# Mutating a minibinder against an HrcA C-terminal domain-containing protein

The target was the heat-inducible transcription repressor HrcA C-terminal domain-containing protein from the Parcubacteria group.

Target sequence: MLIIKMETRQQEILNLVIKEYSETAEPVGSQILVEKYKLDISPAPVRMEMVELSEGGYLNQPYTSAGRVPTDKAYRFFVDQLPPGQSFRQ

Starting binder: EEETAEEIIRKIEKAAAENPGDKRVDKLLELAPLAYKKYKKSSGKNASRSLKILQLILELVEEVLQ

Backbone model:
Amino acid sequence: MLIIKMETRQQEILNLVIKEYSETAEPVGSQILVEKYKLDISPAPVRMEMVELSEGGYLNQPYTSAGRVPTDKAYRFFVDQLPPGQSFRQ
Amino acid sequence: EEETAEEIIRKIEKAAAENPGDKRVDKLLELAPLAYKKYKKSSGKNASRSLKILQLILELVEEVLQ
């Protein structure tokens, strides 16, 4: 079974931003996500996903040049989403 | 009266213990210890941010259990 979908990757990035912010209380940048969590993608695609998440109201940039901070909407989505890598049992 | 971080984490842990296997509560319990550990190591603005994270987590725990 293949792991599919842009939604799954975007969910993974959002989950990592939430975990990182909860742990550090500092706005989160794409480089720290790639380096700390050893993602197999470069920071540029991660940054673009974070911009899209911000446009959707899941992340906020508290000031110019800051990283991103998860919103209440992000935490609600985190609670409701299925874990990545859940495969069909049928 | 304002809740302390210790009261908040205790409530979150109690809710998890009373609702074993609840996936939504379990996901929130992944986050609460991270914020609490940061709170304990922090002062000023970082402690305030971590406390707000804990407050949000508790609000969500209570909401999902209603």

All structures and binding effects here were computed by a prediction model, and none was measured at the bench.

## p.Ser50Gln

Binder Ser50, in helix 3, only grazed target Ala25. So here was the deal with glutamine: predicted binding was far worse. Gln50 hydrogen-bonded to the backbone of target Glu23, but binder Ala35 and Arg49 lost their bonds to the backbones of target Ser22 and Ala25. The longer side chain probably wedged the surfaces apart.

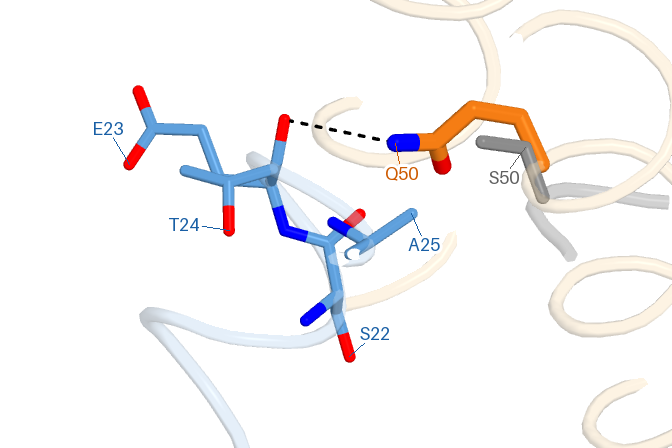
Binder p.Ser50Gln, with the old side chain gray, the new one orange, and target Ser22, Glu23, Thr24 and Ala25 blue. Here and below, any dashes link polar atoms that lie close in one sampled model; the description keeps to bonds found in a majority of the models.

## p.Ser50Val and p.Ile53Tyr

This mutant changed binder Ser50 along with Ile53, which rested against target Tyr21 and Ser22. The pair looked likely to render the binder far less potent than the running best. No reliable binding arrangement emerged. Crowding was plausible, since both residues grew.

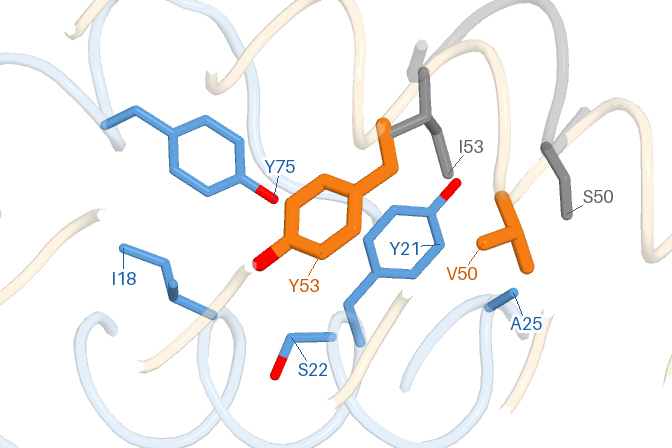
Binder p.Ser50Val and p.Ile53Tyr near target Tyr21, Ser22 and Ala25.

## p.Ile53Val and p.Glu63Gln

Binder Ile53 contacted target Tyr21 and Ser22, while binder Glu63 formed a salt bridge with target Arg76. There was reason to expect weaker binding from these mutations. Val53 kept both partners, Gln63 replaced the bridge with a hydrogen bond, and binder Arg49 stopped packing against target Ala25. The lost charge pairing may have mattered, though neither mutation was tested alone.

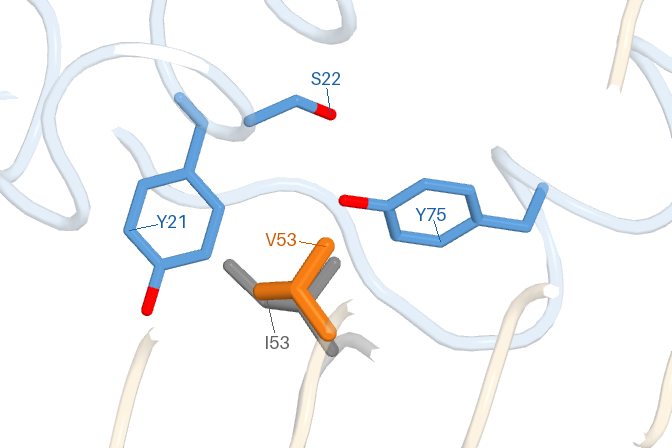
Binder p.Ile53Val beside target Tyr21, Ser22 and Tyr75.

## p.Lys38Arg and p.Ser50Ala

Binder Lys38, in helix 2, lay across target Glu23, Thr24 and Ala25, the last also brushed by binder Ser50. The computed verdict on this pair: probably a better binder. Arg38 added hydrogen bonds to the backbones of target Glu23 and Thr24, while Ala50 still made little contact. Arginine's multiple hydrogen-bond donors likely suited the exposed carbonyls, although alanine may also have steadied helix 3. Both mutations were carried forward.

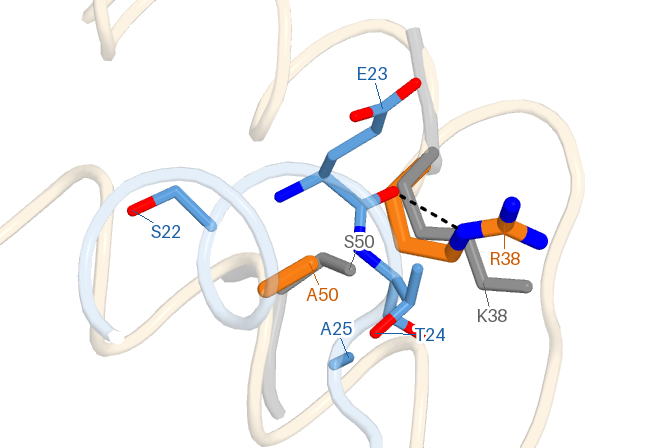
Binder p.Lys38Arg and p.Ser50Ala with target Ser22 through Ala25.

## p.Leu34Tyr and p.Glu63Trp

Binder Leu34 leaned on target Glu23, and binder Glu63 paired with target Arg76. Under these mutations, the interface was predicted to become far weaker. The model could not place the binder confidently, so contacts offered no explanation. Added bulk and lost charge were both suspects.

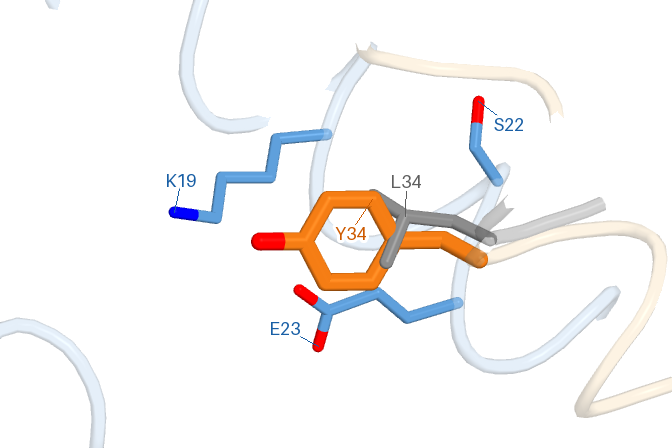
Binder p.Leu34Tyr near target Lys19, Ser22 and Glu23.

## p.Leu31Thr and p.Glu59Gln

Binder Leu31 nestled among target Ile18, Lys19, Ser22, Tyr75 and Phe78, and binder Glu59 salt-bridged target Arg76. With both mutations made, recognition was expected to deteriorate sharply. Thr31 reached only Ser22, and Gln59 hardly met Arg76. Threonine was probably too short and polar for that largely hydrophobic patch, but the missing bridge could have shared the blame.

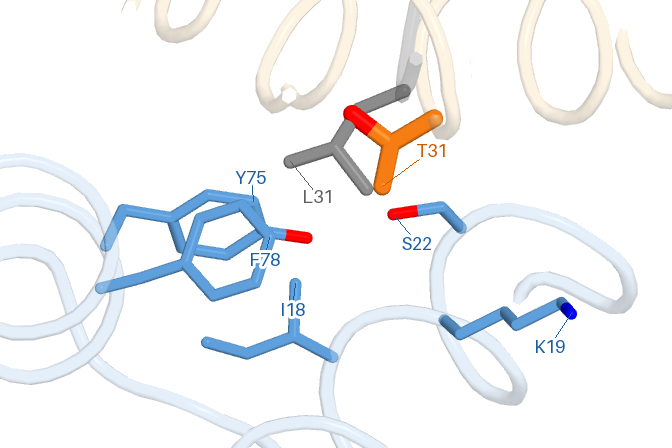
Binder p.Leu31Thr among target Ile18, Lys19, Ser22, Tyr75 and Phe78.

## p.Arg49Tyr and p.Leu56Tyr

Binder Arg49 lay against target Ala25 and bonded to its backbone, while binder Leu56 contacted target Asp72 and Tyr75. The deal with this mutant was much poorer predicted binding, with no dependable complex to inspect. Perhaps the rigid rings could not fit where the more flexible side chains had.

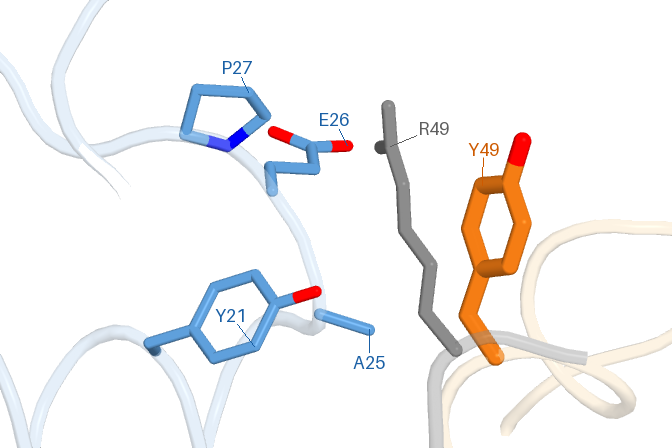
Binder p.Arg49Tyr near target Tyr21, Ala25, Glu26 and Pro27.

## p.Glu1Gln and p.Asn46Ile

Binder Glu1 had no consistent target contact, while Asn46, in helix 3, touched target Ala25 and hydrogen-bonded to Glu26. The model suggested that these mutations might render the binder more potent than the running best. Ile46 packed against target Glu26, binder Arg38 traded some contacts for a salt bridge to that same glutamate, and binder Ile53 reached target Ala25. Better packing around this target loop was plausible, though a charge effect from Gln1 remained possible. Both were kept.

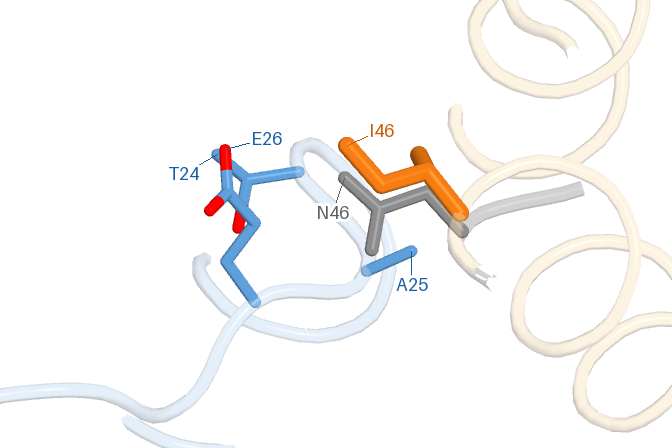
Binder p.Asn46Ile beside target Thr24, Ala25 and Glu26.

## p.Arg38Met

Binder Arg38 now lay on target Glu23 and Thr24, bonding to the Thr24 backbone and pairing with Glu26. There was reason to expect much weaker binding with methionine. Met38 preserved the packing but made neither polar interaction, and binder Arg49 took over the bridge. Packing alone apparently could not replace a positively charged hydrogen-bond donor here.

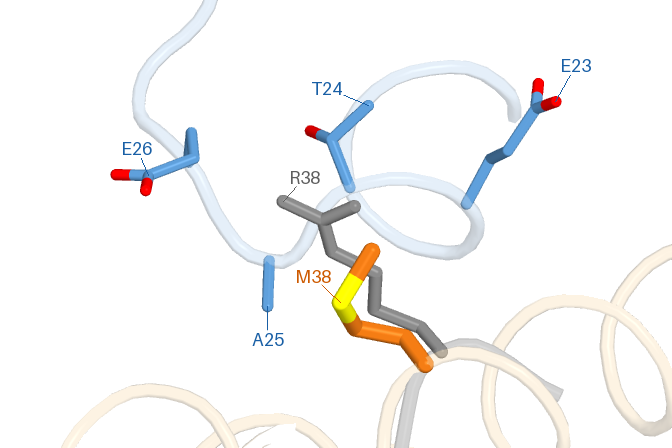
Binder p.Arg38Met with target Glu23 through Glu26.

## p.Arg24Ile and p.Leu28Val

Binder Arg24 and Leu28, in helix 2, both pressed against target Val79. The computed verdict: probably a worse binder. Ile24 held that contact, Val28 nearly lost it, and binder Lys27 gave up a hydrogen bond to the backbone of target Phe78. Shorter reach or the poorer helix preference of beta-branched residues could have been responsible.

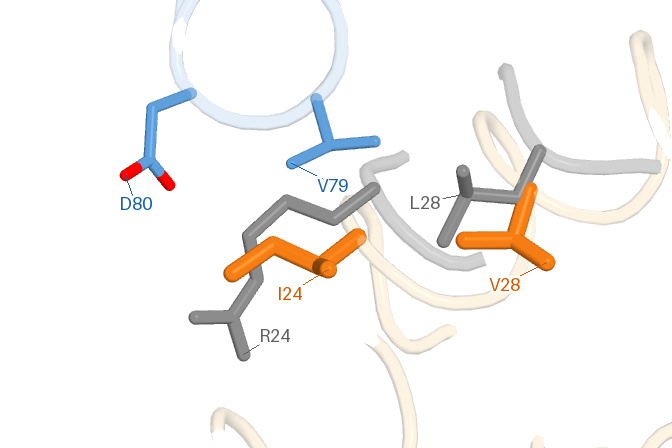
Binder p.Arg24Ile and p.Leu28Val near target Val79 and Asp80.

## p.Leu31Pro and p.Leu34Val

Binder Leu31 sat among target Ile18, Ser22, Tyr75 and Phe78, with binder Leu34 against target Glu23. Under this pair, the modelled interface became far weaker. Val34 retained its partner, but Pro31 kept only Ser22, and binder Ala35 lost its backbone bond to that serine. Proline probably both vacated the patch and distorted helix 2, although it was not tested alone.

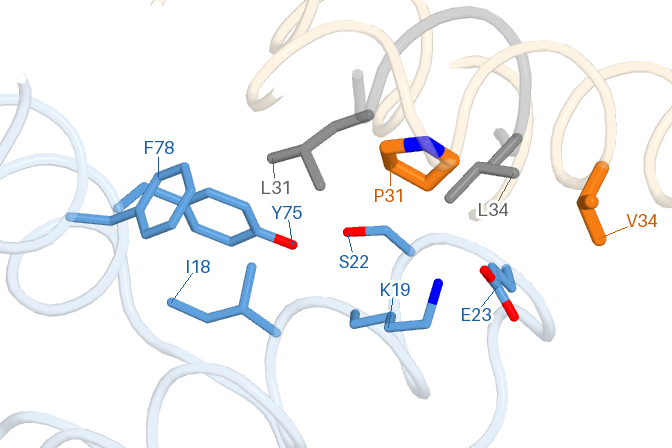
Binder p.Leu31Pro and p.Leu34Val facing target Ile18, Ser22, Glu23, Tyr75 and Phe78.

## p.Ile53Ser and p.Leu56Lys

Binder Ile53 covered target Tyr21, Ser22 and Ala25, and binder Leu56 met target Asp72 and Tyr75. With these mutations made, recognition was predicted to continue roughly unaltered. Ser53 made only glancing contacts, whereas Lys56 stayed against Tyr75 and formed a salt bridge with Asp72. That bridge may have offset the lost packing. Neither mutation was kept.

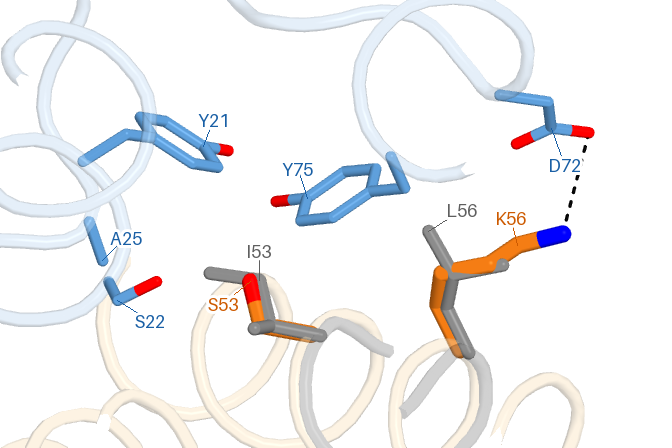
Binder p.Ile53Ser and p.Leu56Lys with target Tyr21, Ser22, Ala25, Asp72 and Tyr75.

## p.Ala50Leu

Binder Ala50 just brushed target Ala25. Here was the deal with leucine: predicted binding fell steeply, and the model found no convincing placement. Together with the glutamine and valine mutants, this suggested that position 50 had room only for a small side chain, however little contact it made.

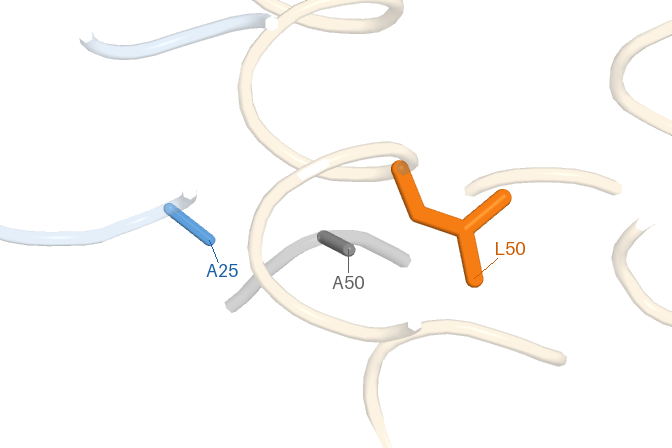
Binder p.Ala50Leu laid onto the earlier design's pose, beside target Ala25.

## p.Ile53Trp

Binder Ile53, against target Tyr21, Ser22 and Ala25, was now mutated alone. Tryptophan was predicted to render the binder far less potent than the running best. Trp53 hydrogen-bonded to target Ser22 and reached Tyr75, but binder Leu31 lost that tyrosine and binder Arg38 switched partners. The large ring may have gained its contacts at the expense of the surrounding fit.

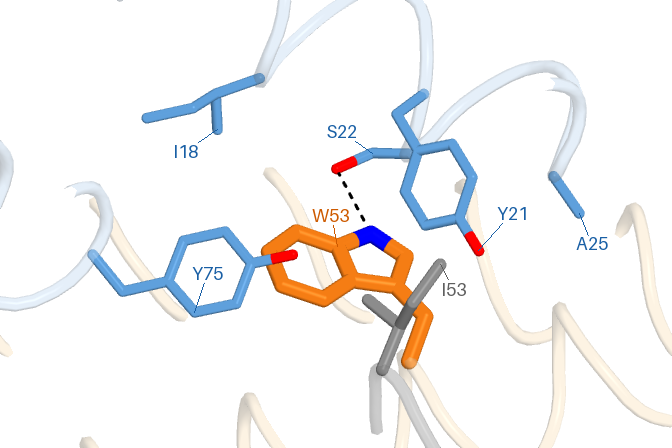
Binder p.Ile53Trp among target Ile18, Tyr21, Ser22, Ala25 and Tyr75.

## p.Lys27His

Binder Lys27, in helix 2, lay against target Phe78 and bonded to the backbones of Phe78 and Gln81. There was reason to expect neither stronger nor weaker binding with histidine. His27 lost those bonds but packed against target Phe78 and Leu82, perhaps an even trade. The running best kept lysine.

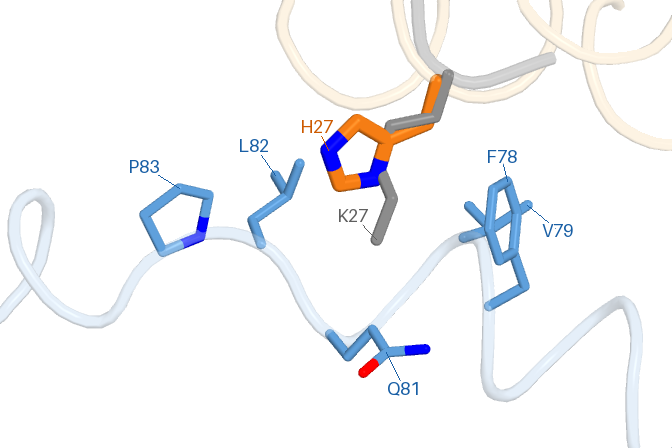
Binder p.Lys27His near target Phe78, Gln81 and Leu82.

## p.Asp22Asn

Binder Asp22 sat in a loop with no consistent target contact. The computed verdict on asparagine: probably a better binder. Asn22 also stayed clear of the target, while binder Arg38 moved its hydrogen bond from the backbone of target Thr24 to that of Glu23 and lost the Glu26 bridge. These contacts did not explain the gain. The mutation was carried forward.

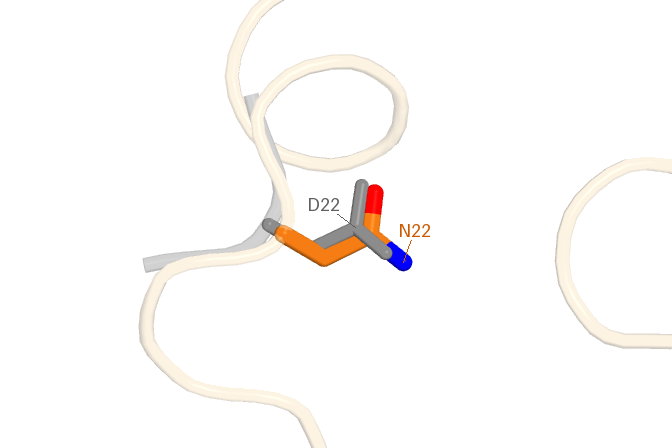
Binder p.Asp22Asn, with no target residue close enough to draw.

## p.Ile57Leu

Binder Ile57, in helix 3, made no lasting contact with the target. Under this mutation, the interface was predicted to become neither stronger nor weaker. Leu57 reached target Tyr75, which may have added little because other binder leucines already covered it. Isoleucine stayed.

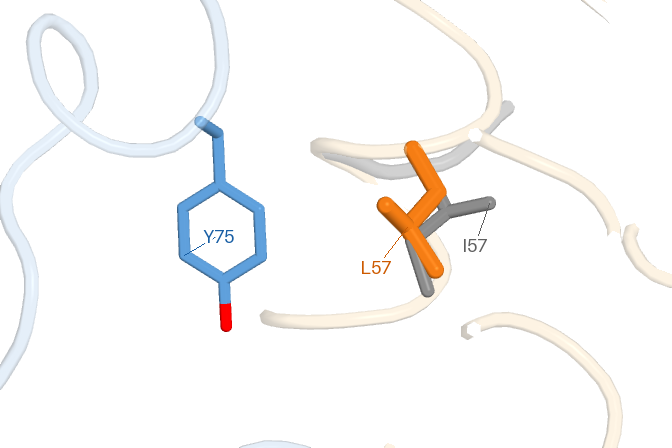
Binder p.Ile57Leu beside target Tyr75.

## The resulting design and what the target wanted

The overall best carried p.Glu1Gln, p.Asp22Asn, p.Lys38Arg, p.Asn46Ile and p.Ser50Ala. It was predicted to bind far better than the start, with a confidently modelled interface.

Final binder: QEETAEEIIRKIEKAAAENPGNKRVDKLLELAPLAYKRYKKSSGKIASRALKILQLILELVEEVLQ

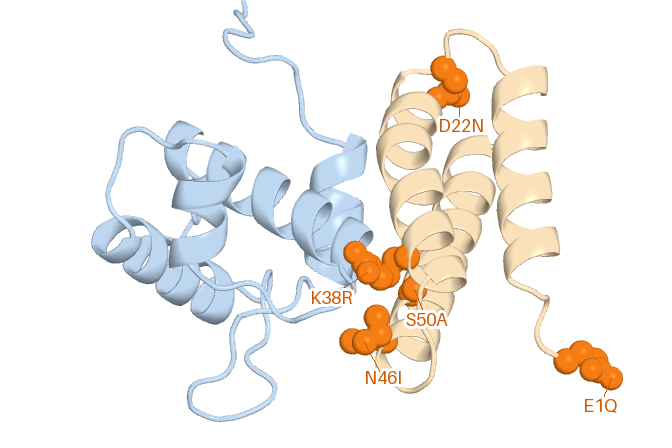
The final complex, with the target pale blue, the binder pale orange and side chains that differ from the start as orange spheres.

The predictions favored an aliphatic core: binder Leu31 against target Ile18, Tyr75 and Phe78, binder Leu28 against target Val79, and binder Ile53, Leu56 and Leu60 along target Tyr21 and Tyr75. Serine at 53 with lysine at 56 was tolerated as a pair.

Around target Ser22 through Glu26, they favored a close approach, with binder Ala35, Arg38 and Arg49 hydrogen-bonding to the backbone and a small residue at 50. Binder Ile46 also fitted there, though it was tested only alongside Gln1. Acidic binder residues at 59 and 63 appeared to suit target Arg76, on evidence from double mutants.

The clearest things to avoid in the binder were larger residues at 50, tryptophan at 53 and methionine at 38. Less directly, the predictions also argued against threonine or proline at 31 and against crowding the interface with new aromatic rings.